The target is a flavodoxin domain-containing protein from an unclassified Enterococcus, possibly just one domain of it. The site combines a helical stretch rich in hydrophobic side chains with neighbouring loops, and the binder is an 85-residue minibinder. All structures and binding effects here are computed, not measured.

Target sequence: MLIYDSKKGGTKEIVQLIADQLKQSVNIFPVDDVQLADHLSDAAQLVFCAPAYAGQLRKPARQFLKKYESAFKEKELYLVNTGIQFDQEKVDVQLENIFPKALYKHAKLTIFAGTITRLEKMNFFERMILKKIFKDENIPFDTHHPYKKINQENIQFLVDKLNSENVYSR

Starting binder: DELAREVARLFERADASASSPEERRRRRRRVIRRLARIARRYARQGDHRAAARLVALALPHMDKEEAFFMLRALMRPEYADDFPD

Modelled complex:
């Protein structure tokens, strides 16, 4: 079961990219899906995927994890963070701090998947701020296309773990 | 001009009153949050030019982590309708 939070659809695309590489069909739910609770009891494995901005998950993701913390601790859990981060040391600190401590300790794997950032869907102010960030990093800023920087190695490691576990537990 | 100087003073006061790097980070984030609220107020009033100018005057004072923090403040669900696409 894959659960995600996404504002502009970039994290949803990463979830779909992960799901497409799994040997088994999986249910995918946004955190606000009303049918999610009905399927949660039947799931043996959970993947939770959410973006972070300045070291914090979005409010819908934080509220969801608070609500379902106990249920998540009873499952085989994988945590996935998305976002724009150029410094690996800061990625490691972010992964340790953005999820509830009990869930971070419980998870079999926590990864940073990189980003698909939908620049074409951003408002004027979001584009102004990202334009500065991209300029400071010497990255071309093109609002006609998504900015994609996916950590394929981390995603492949997650996919391999999920595919090996699914062989034994349907 | 006067707005540019006022923005610069907010960051200067945050820096001058901080006794540690961590306190400096907290005080600067408070300035950024305040500026995001003011920009939101201009946008609500339909003054998109003033809102854009305020953000543009603030950005040179911020590093990339601080810019991401302002981005987070502007992307909050409760502010989504205040900023045009």
């Amino acid at each position: 079961m894959l659960i995600y939070d996404s504002k502009k659809g970039g994290t949803k695309e990463i979830v779909q990219l992960i799901a497409d590489q799994l040997k088994q069909s999986v249910n995918i739910f946004p955190v606000d899906d009303v049918q999610l609770a009905d399927h949660l009891s039947d799931a043996a494995q959970l993947v939770f995927c959410a973006p972070a901005y300045a070291g914090q998950l979005r409010k819908p993701a934080r509220q969801f994890l608070k609500k379902y913390e106990s249920a998540f601790k009873e499952k085989e859990l994988y945590l996935v963070n998305t976002g724009i981060q150029f410094d690996q040391e800061k990625v490691d600190v972010q992964l340790e701090n953005i999820f509830p401590k009990a869930l971070y300790k419980h998870a079999k794997l926590t990864i940073f998947a990189g980003t698909i950032t939908r620049l074409e869907k951003m408002n004027f102010f979001e584009r102004m701020i990202l334009k500065k960030i991209f300029k400071d990093e010497n990255i071309p800023f093109d609002t006609h296309h998504p900015y994609k920087k996916i950590n394929q190695e981390n995603i492949q490691f997650l996919v391999d773990k999920l595919n090996s576990e699914n062989v034994y537990s349907r | 001009d006067e707005l540019a100087r006022e923005v610069a003073r907010l960051f200067e006061r945050a820096d001058a009153s901080a006794s540690s790097p961590e306190e400096r980070r907290r005080r600067r984030r408070r300035v950024i949050r305040r500026l995001a609220r003011i920009a939101r107020r201009y946008a609500r009033q339909g003054d998109h030019r003033a809102a854009a100018r305020l953000v543009a005057l603030a950005l040179p004072h911020m590093d990339k982590e601080e810019a991401f923090f302002m981005l987070r403040a502007l992307m909050r669900p409760e502010y989504a309708d205040d900023f045009p696409d």

Initially, the binder's helix 3 lies against the target's Phe124, Phe125 and Met128, while helix 4 spans target residues Ile129, Ile133 and the loops around Ala54 and Phe86. Each step makes substitutions in the reference, meaning the best binder so far.

With A51W + R72D + F83L + P84G, predicted affinity falls sharply, and no reliable complex emerges. Binder residues 51, 83 and 84 originally touch the target's Phe125, while Arg72 hydrogen-bonds to target Gln56 and the backbone of Tyr53 and Ala54. Aspartate cannot donate those bonds, although any of the substitutions could be responsible.

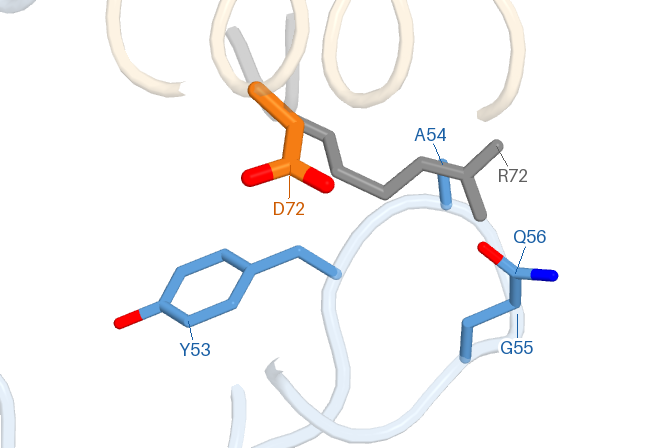
R72D beside target residues Tyr53 to Gln56, with the old side chain gray, the new one orange and the target's residues blue. Dashes in these pictures mark polar contacts in a single prediction; the discussion ignores those that don't recur across predictions.

M62F + E65D + L71F + M75F is predicted to be severely damaging, leaving the binding mode uncertain. In the reference, Glu65 forms a salt bridge with the target's Lys90, and Leu71 and Met75 flank target Glu126. A shorter acid and added aromatic bulk might both fit poorly.

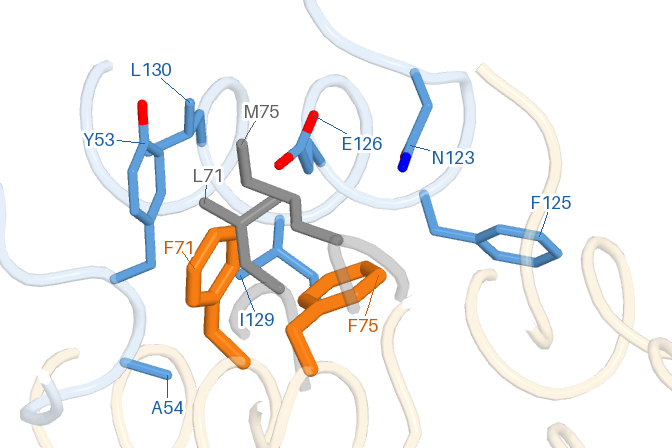
L71F and M75F near target Tyr53, Glu126, Ile129 and Leu130.

L71I is predicted to be tolerated, with essentially no change. Isoleucine keeps leucine's contacts with target Ile129 and Leu130 but loses Glu126, while the binder's Phe68 gains Leu130. A similarly sized aliphatic group apparently serves equally well, and the reference keeps leucine.

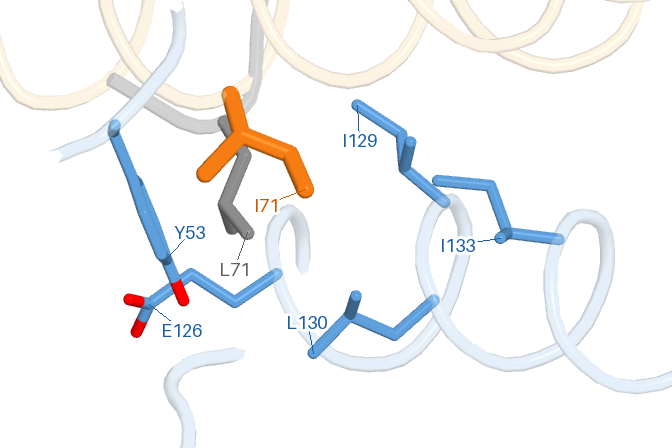
L71I among target Glu126, Ile129 and Leu130.

A52L leaves predicted affinity about level. Leucine retains alanine's contact with target Phe124 and adds Met128, but the binder shifts and its Phe83 leaves target Phe125. Gains and losses may cancel, and the substitution is not kept.

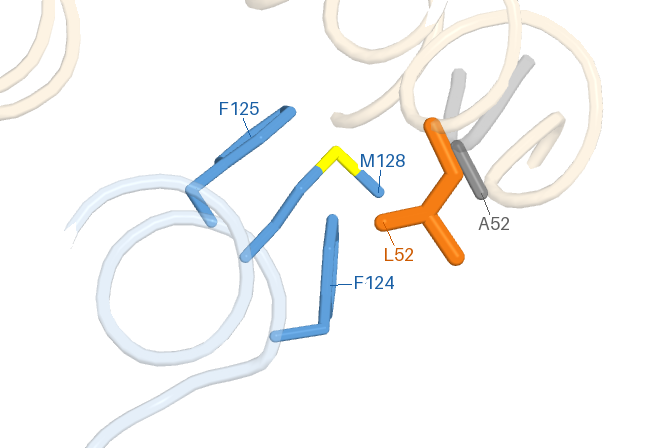
A52L next to target Phe124, Phe125 and Met128.

After A51F, the modelled interaction gets much weaker. Alanine sits directly against the target's Phe125, and phenylalanine yields no dependable placement. Together with the earlier tryptophan variant, this suggests there is too little room for a large ring.

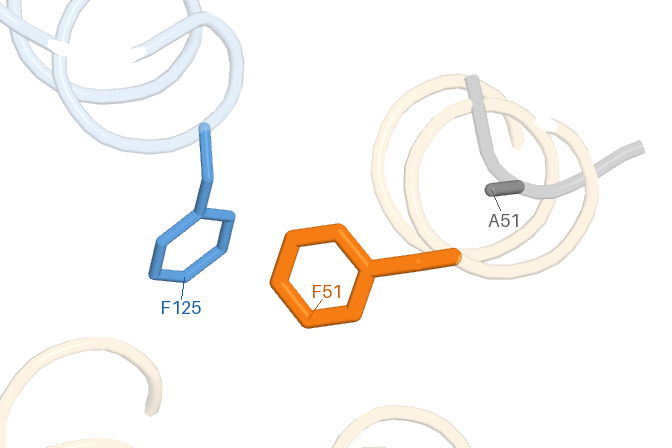
A51F facing target Phe125.

Predicted affinity falls with L71F alone. The ring exchanges target Leu130 for Tyr53, and the binder moves, separating its Arg72 from target Tyr53 and its Met75 from target Lys7. Since isoleucine is tolerated, the likely problem is size or shape.

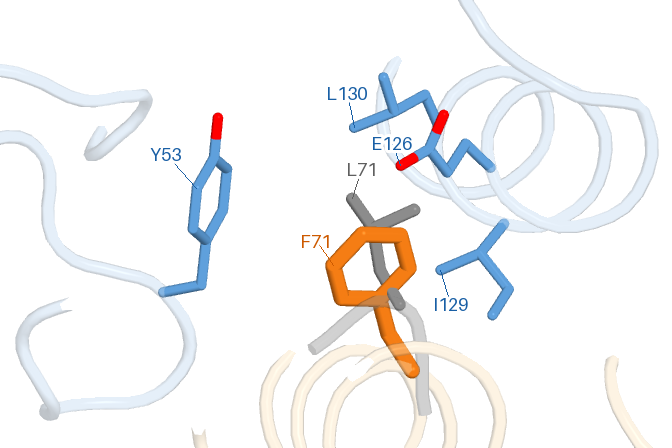
L71F among target Tyr53, Glu126, Ile129 and Leu130.

K64T makes the modelled interaction much stronger and becomes the reference. Threonine stays against target Phe86 and replaces lysine's salt bridge to target Glu137 with a hydrogen bond. Elsewhere some contacts lapse, but the binder's Ala43 and Leu74 reach target Phe125, and its Tyr79 reaches target Arg58. A compact polar side chain may seat the helix better than a long, flexible one.

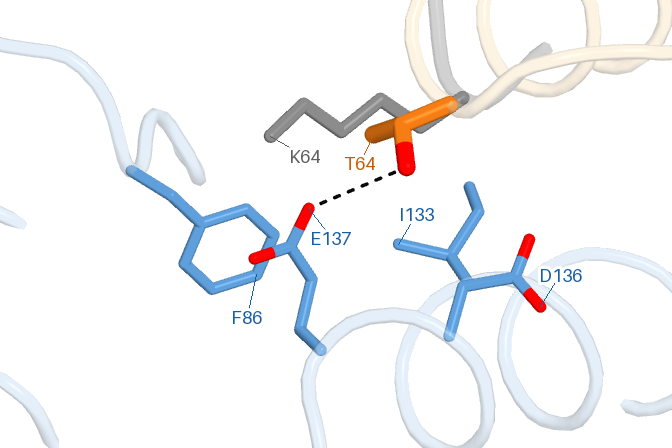
K64T beside target Phe86 and Glu137.

For E65N + F68H, predicted affinity falls steeply. Glu65, now only grazing target Lys90, gives way to an asparagine bonded to target Gln85. Histidine bonds to the backbone of target Ile84 but loses phenylalanine's contact with Leu130, and the binder's Thr64 lets go of target Phe86 and its bond to Glu137. The new bonds may not repay that disruption or the cost of putting a polar ring on a hydrophobic patch.

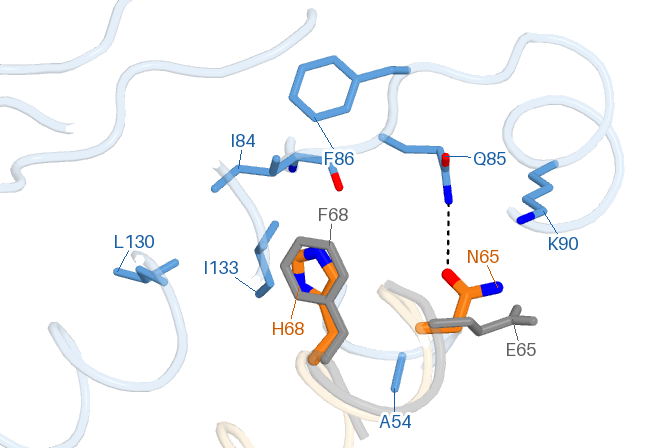
F68H and E65N near target Ile84, Gln85, Lys90 and Ile133.

M62L + A67S is predicted to be advantageous, and both substitutions carry forward. Leucine preserves methionine's backbone hydrogen bond to target Lys132. Serine remains against target Ile133 and turns alanine's simple contact with Lys132 into a hydrogen bond. That is a plausible source of the gain, though neither change is tested alone.

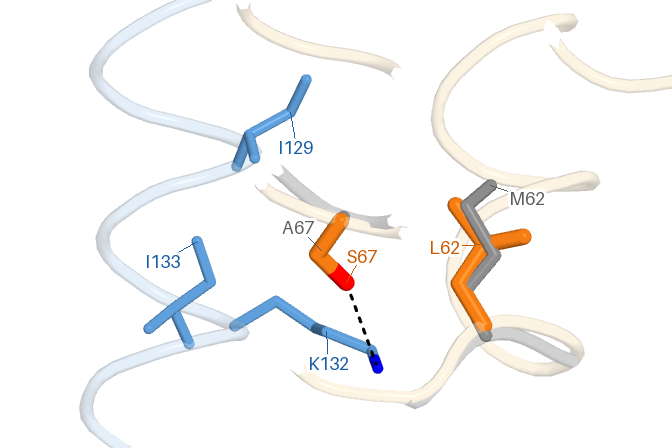
A67S and M62L near target Lys132 and Ile133.

The modelled interaction gets weaker with L62I + F69Y + R72H + L74I. Binder position 62 keeps its backbone bond, and Tyr69 sits closer to target Ala54. However, His72 lacks arginine's hydrogen bonds to target Ala54 and Gln56, and Ile74 only brushes target Phe125 and Ile129, where leucine rests firmly. Reduced reach at either position could explain the decline.

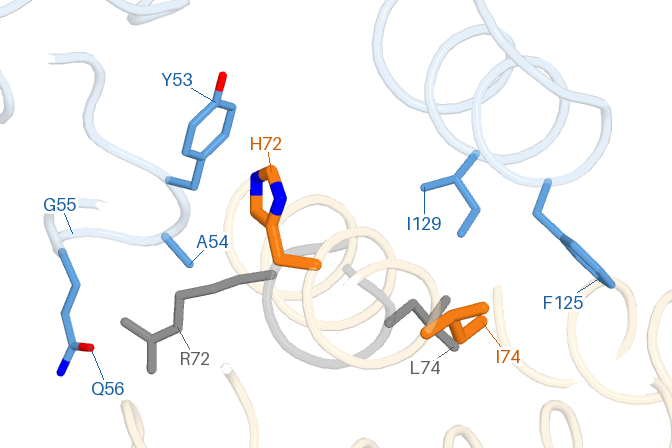
R72H and L74I with target Ala54, Gln56, Phe125 and Ile129.

L62E + L71E + L74R + F83Y is predicted to be highly damaging, and no convincing complex forms. The binder's Leu71 and Leu74 normally cover a hydrophobic surface around target Ile129. Burying charges there is probably costly, particularly an acid beside target Glu126.

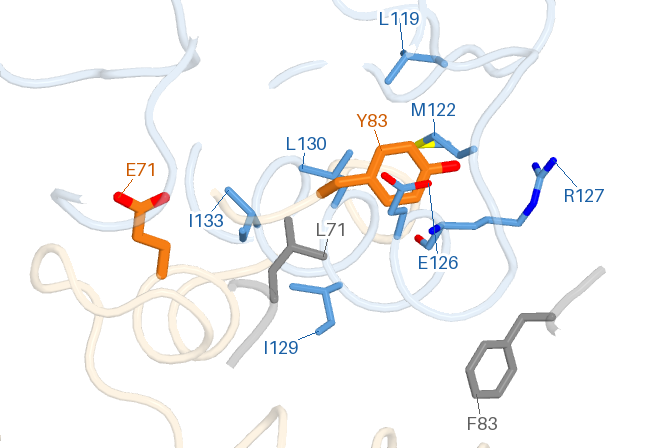
F83Y and L71E, laid onto the earlier design's pose, with target Met122, Glu126, Ile129 and Leu130.

Under A39F + A52E + S67Y + A80L, predicted affinity falls a long way, and the binder's position is unresolved. Tyrosine may crowd the space serine occupies beside target Lys132 and Ile133, while Glu52 puts a charge where alanine meets target Phe124. Neither effect is isolated.

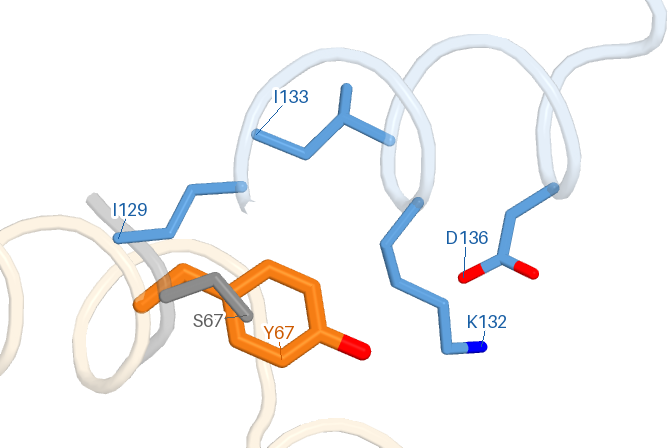
S67Y near target Ile129, Lys132, Ile133 and Asp136.

T64H + P84L leaves the modelled interaction far weaker. Binder position 84 makes no lasting target contact either way. Histidine keeps threonine's hydrogen bond to target Glu137 but abandons Phe86 for Ile133 and Asp136. The binder shifts, and its Leu59 loses a backbone bond to target Lys132, suggesting that bonding to Glu137 is insufficient without a good fit.

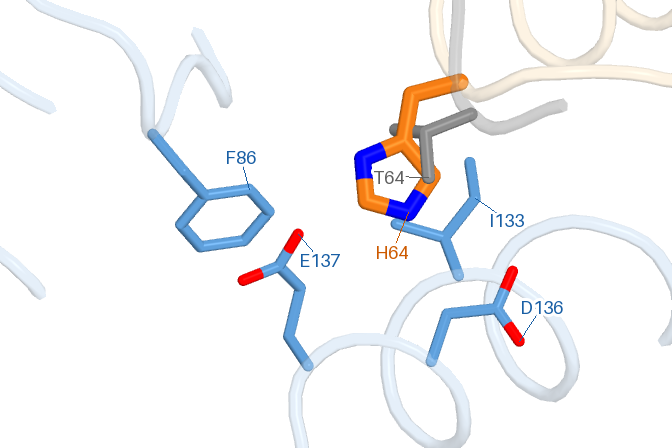
T64H among target Phe86, Ile133, Asp136 and Glu137.

With S67M + R72N, predicted affinity falls heavily. Methionine touches target Lys132 without serine's hydrogen bond, and asparagine meets target Tyr53 but loses arginine's bonds to Ala54 and Gln56. As the binder moves, its Leu59 and Leu62 also lose their backbone bonds to target Lys132. Polar anchoring thus suffers at separate parts of the site, probably explaining the drop.

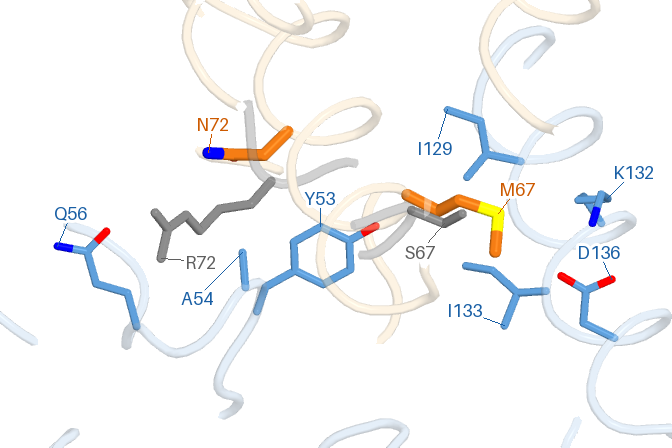
S67M and R72N with target Ala54, Gln56, Lys132 and Ile133.

A56G is predicted to be tolerated, with no clear gain, and is not retained. Both alanine and glycine merely skim target Met128, which the binder's Ala52 now contacts. The lost methyl group seems to contribute little.

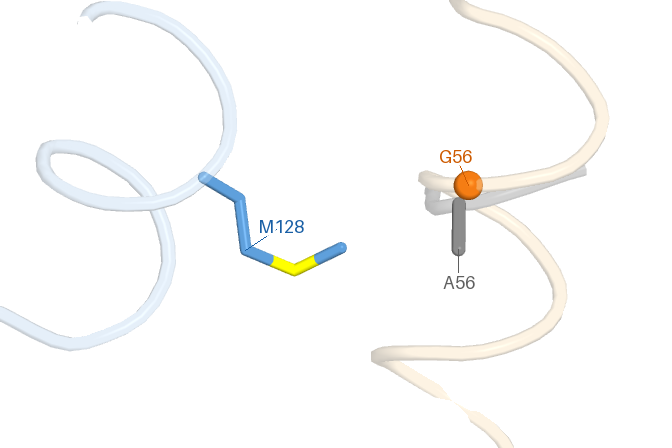
A56G beside target Met128.

Predicted affinity rises with I38T + A43I + V55I + F68L, making this the reference. Binder position 38 stays out of steady contact. Ile43 reaches target Phe125, which alanine no longer holds, and Ile55 keeps valine's contacts with target Phe125 and Met128. Leu68 retains target Ile84 and Ile133 but gives up Phe86. Fuller packing around Phe125 may account for the gain, although no single substitution can be credited. The binder's Ser67 loses its bond to target Lys132, so that bond appears dispensable.

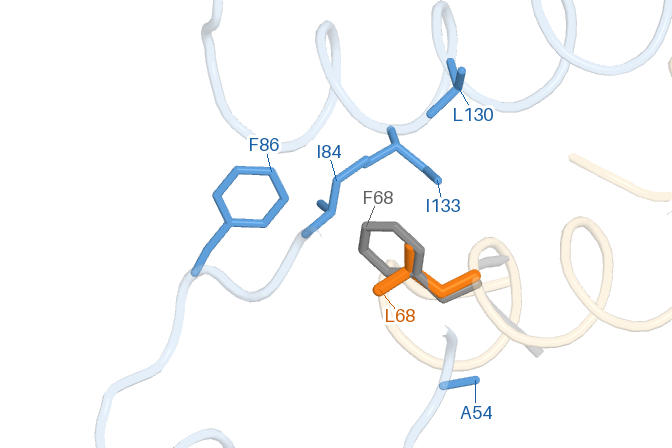
F68L among target Ile84, Phe86, Leu130 and Ile133.

That design is the best overall. It carries I38T + A43I + V55I + M62L + K64T + A67S + F68L, with a confidently modelled interface and much higher predicted affinity than the start.

Final binder: DELAREVARLFERADASASSPEERRRRRRRVIRRLARTARRYIRQGDHRAAARLIALALPHLDTEESLFMLRALMRPEYADDFPD

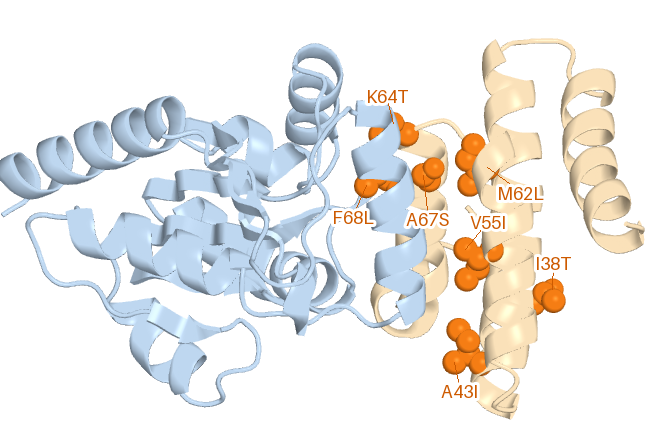
The whole final complex, with the target pale blue, the binder pale orange and side chains that differ from the start as orange spheres.

For this target, the predictions favor a closely fitted hydrophobic core. Around target Phe125 and Met128, that means isoleucines at binder positions 43 and 55, with a small residue at 51. Along target Ile129, Leu130 and Ile133, it means medium aliphatic side chains at binder positions 68, 71 and 74, with a small one at 67.

At the polar margins, they favor binder Thr64 between target Phe86 and Glu137, which is the clearest individual gain, and Arg72 reaching the target's Tyr53 to Gln56 loop. The best model also has backbone bonds from binder positions 59 and 62 to target Lys132, and salt bridges from binder Glu65, Glu78 and Asp82 to basic target residues, though these are not tested separately.

The predictions argue most directly against aromatic rings at binder positions 51 and 71. Evidence from combined substitutions also discourages charges in the hydrophobic core, histidine at 64 or 68, bulk at 67 and shorter replacements for Arg72.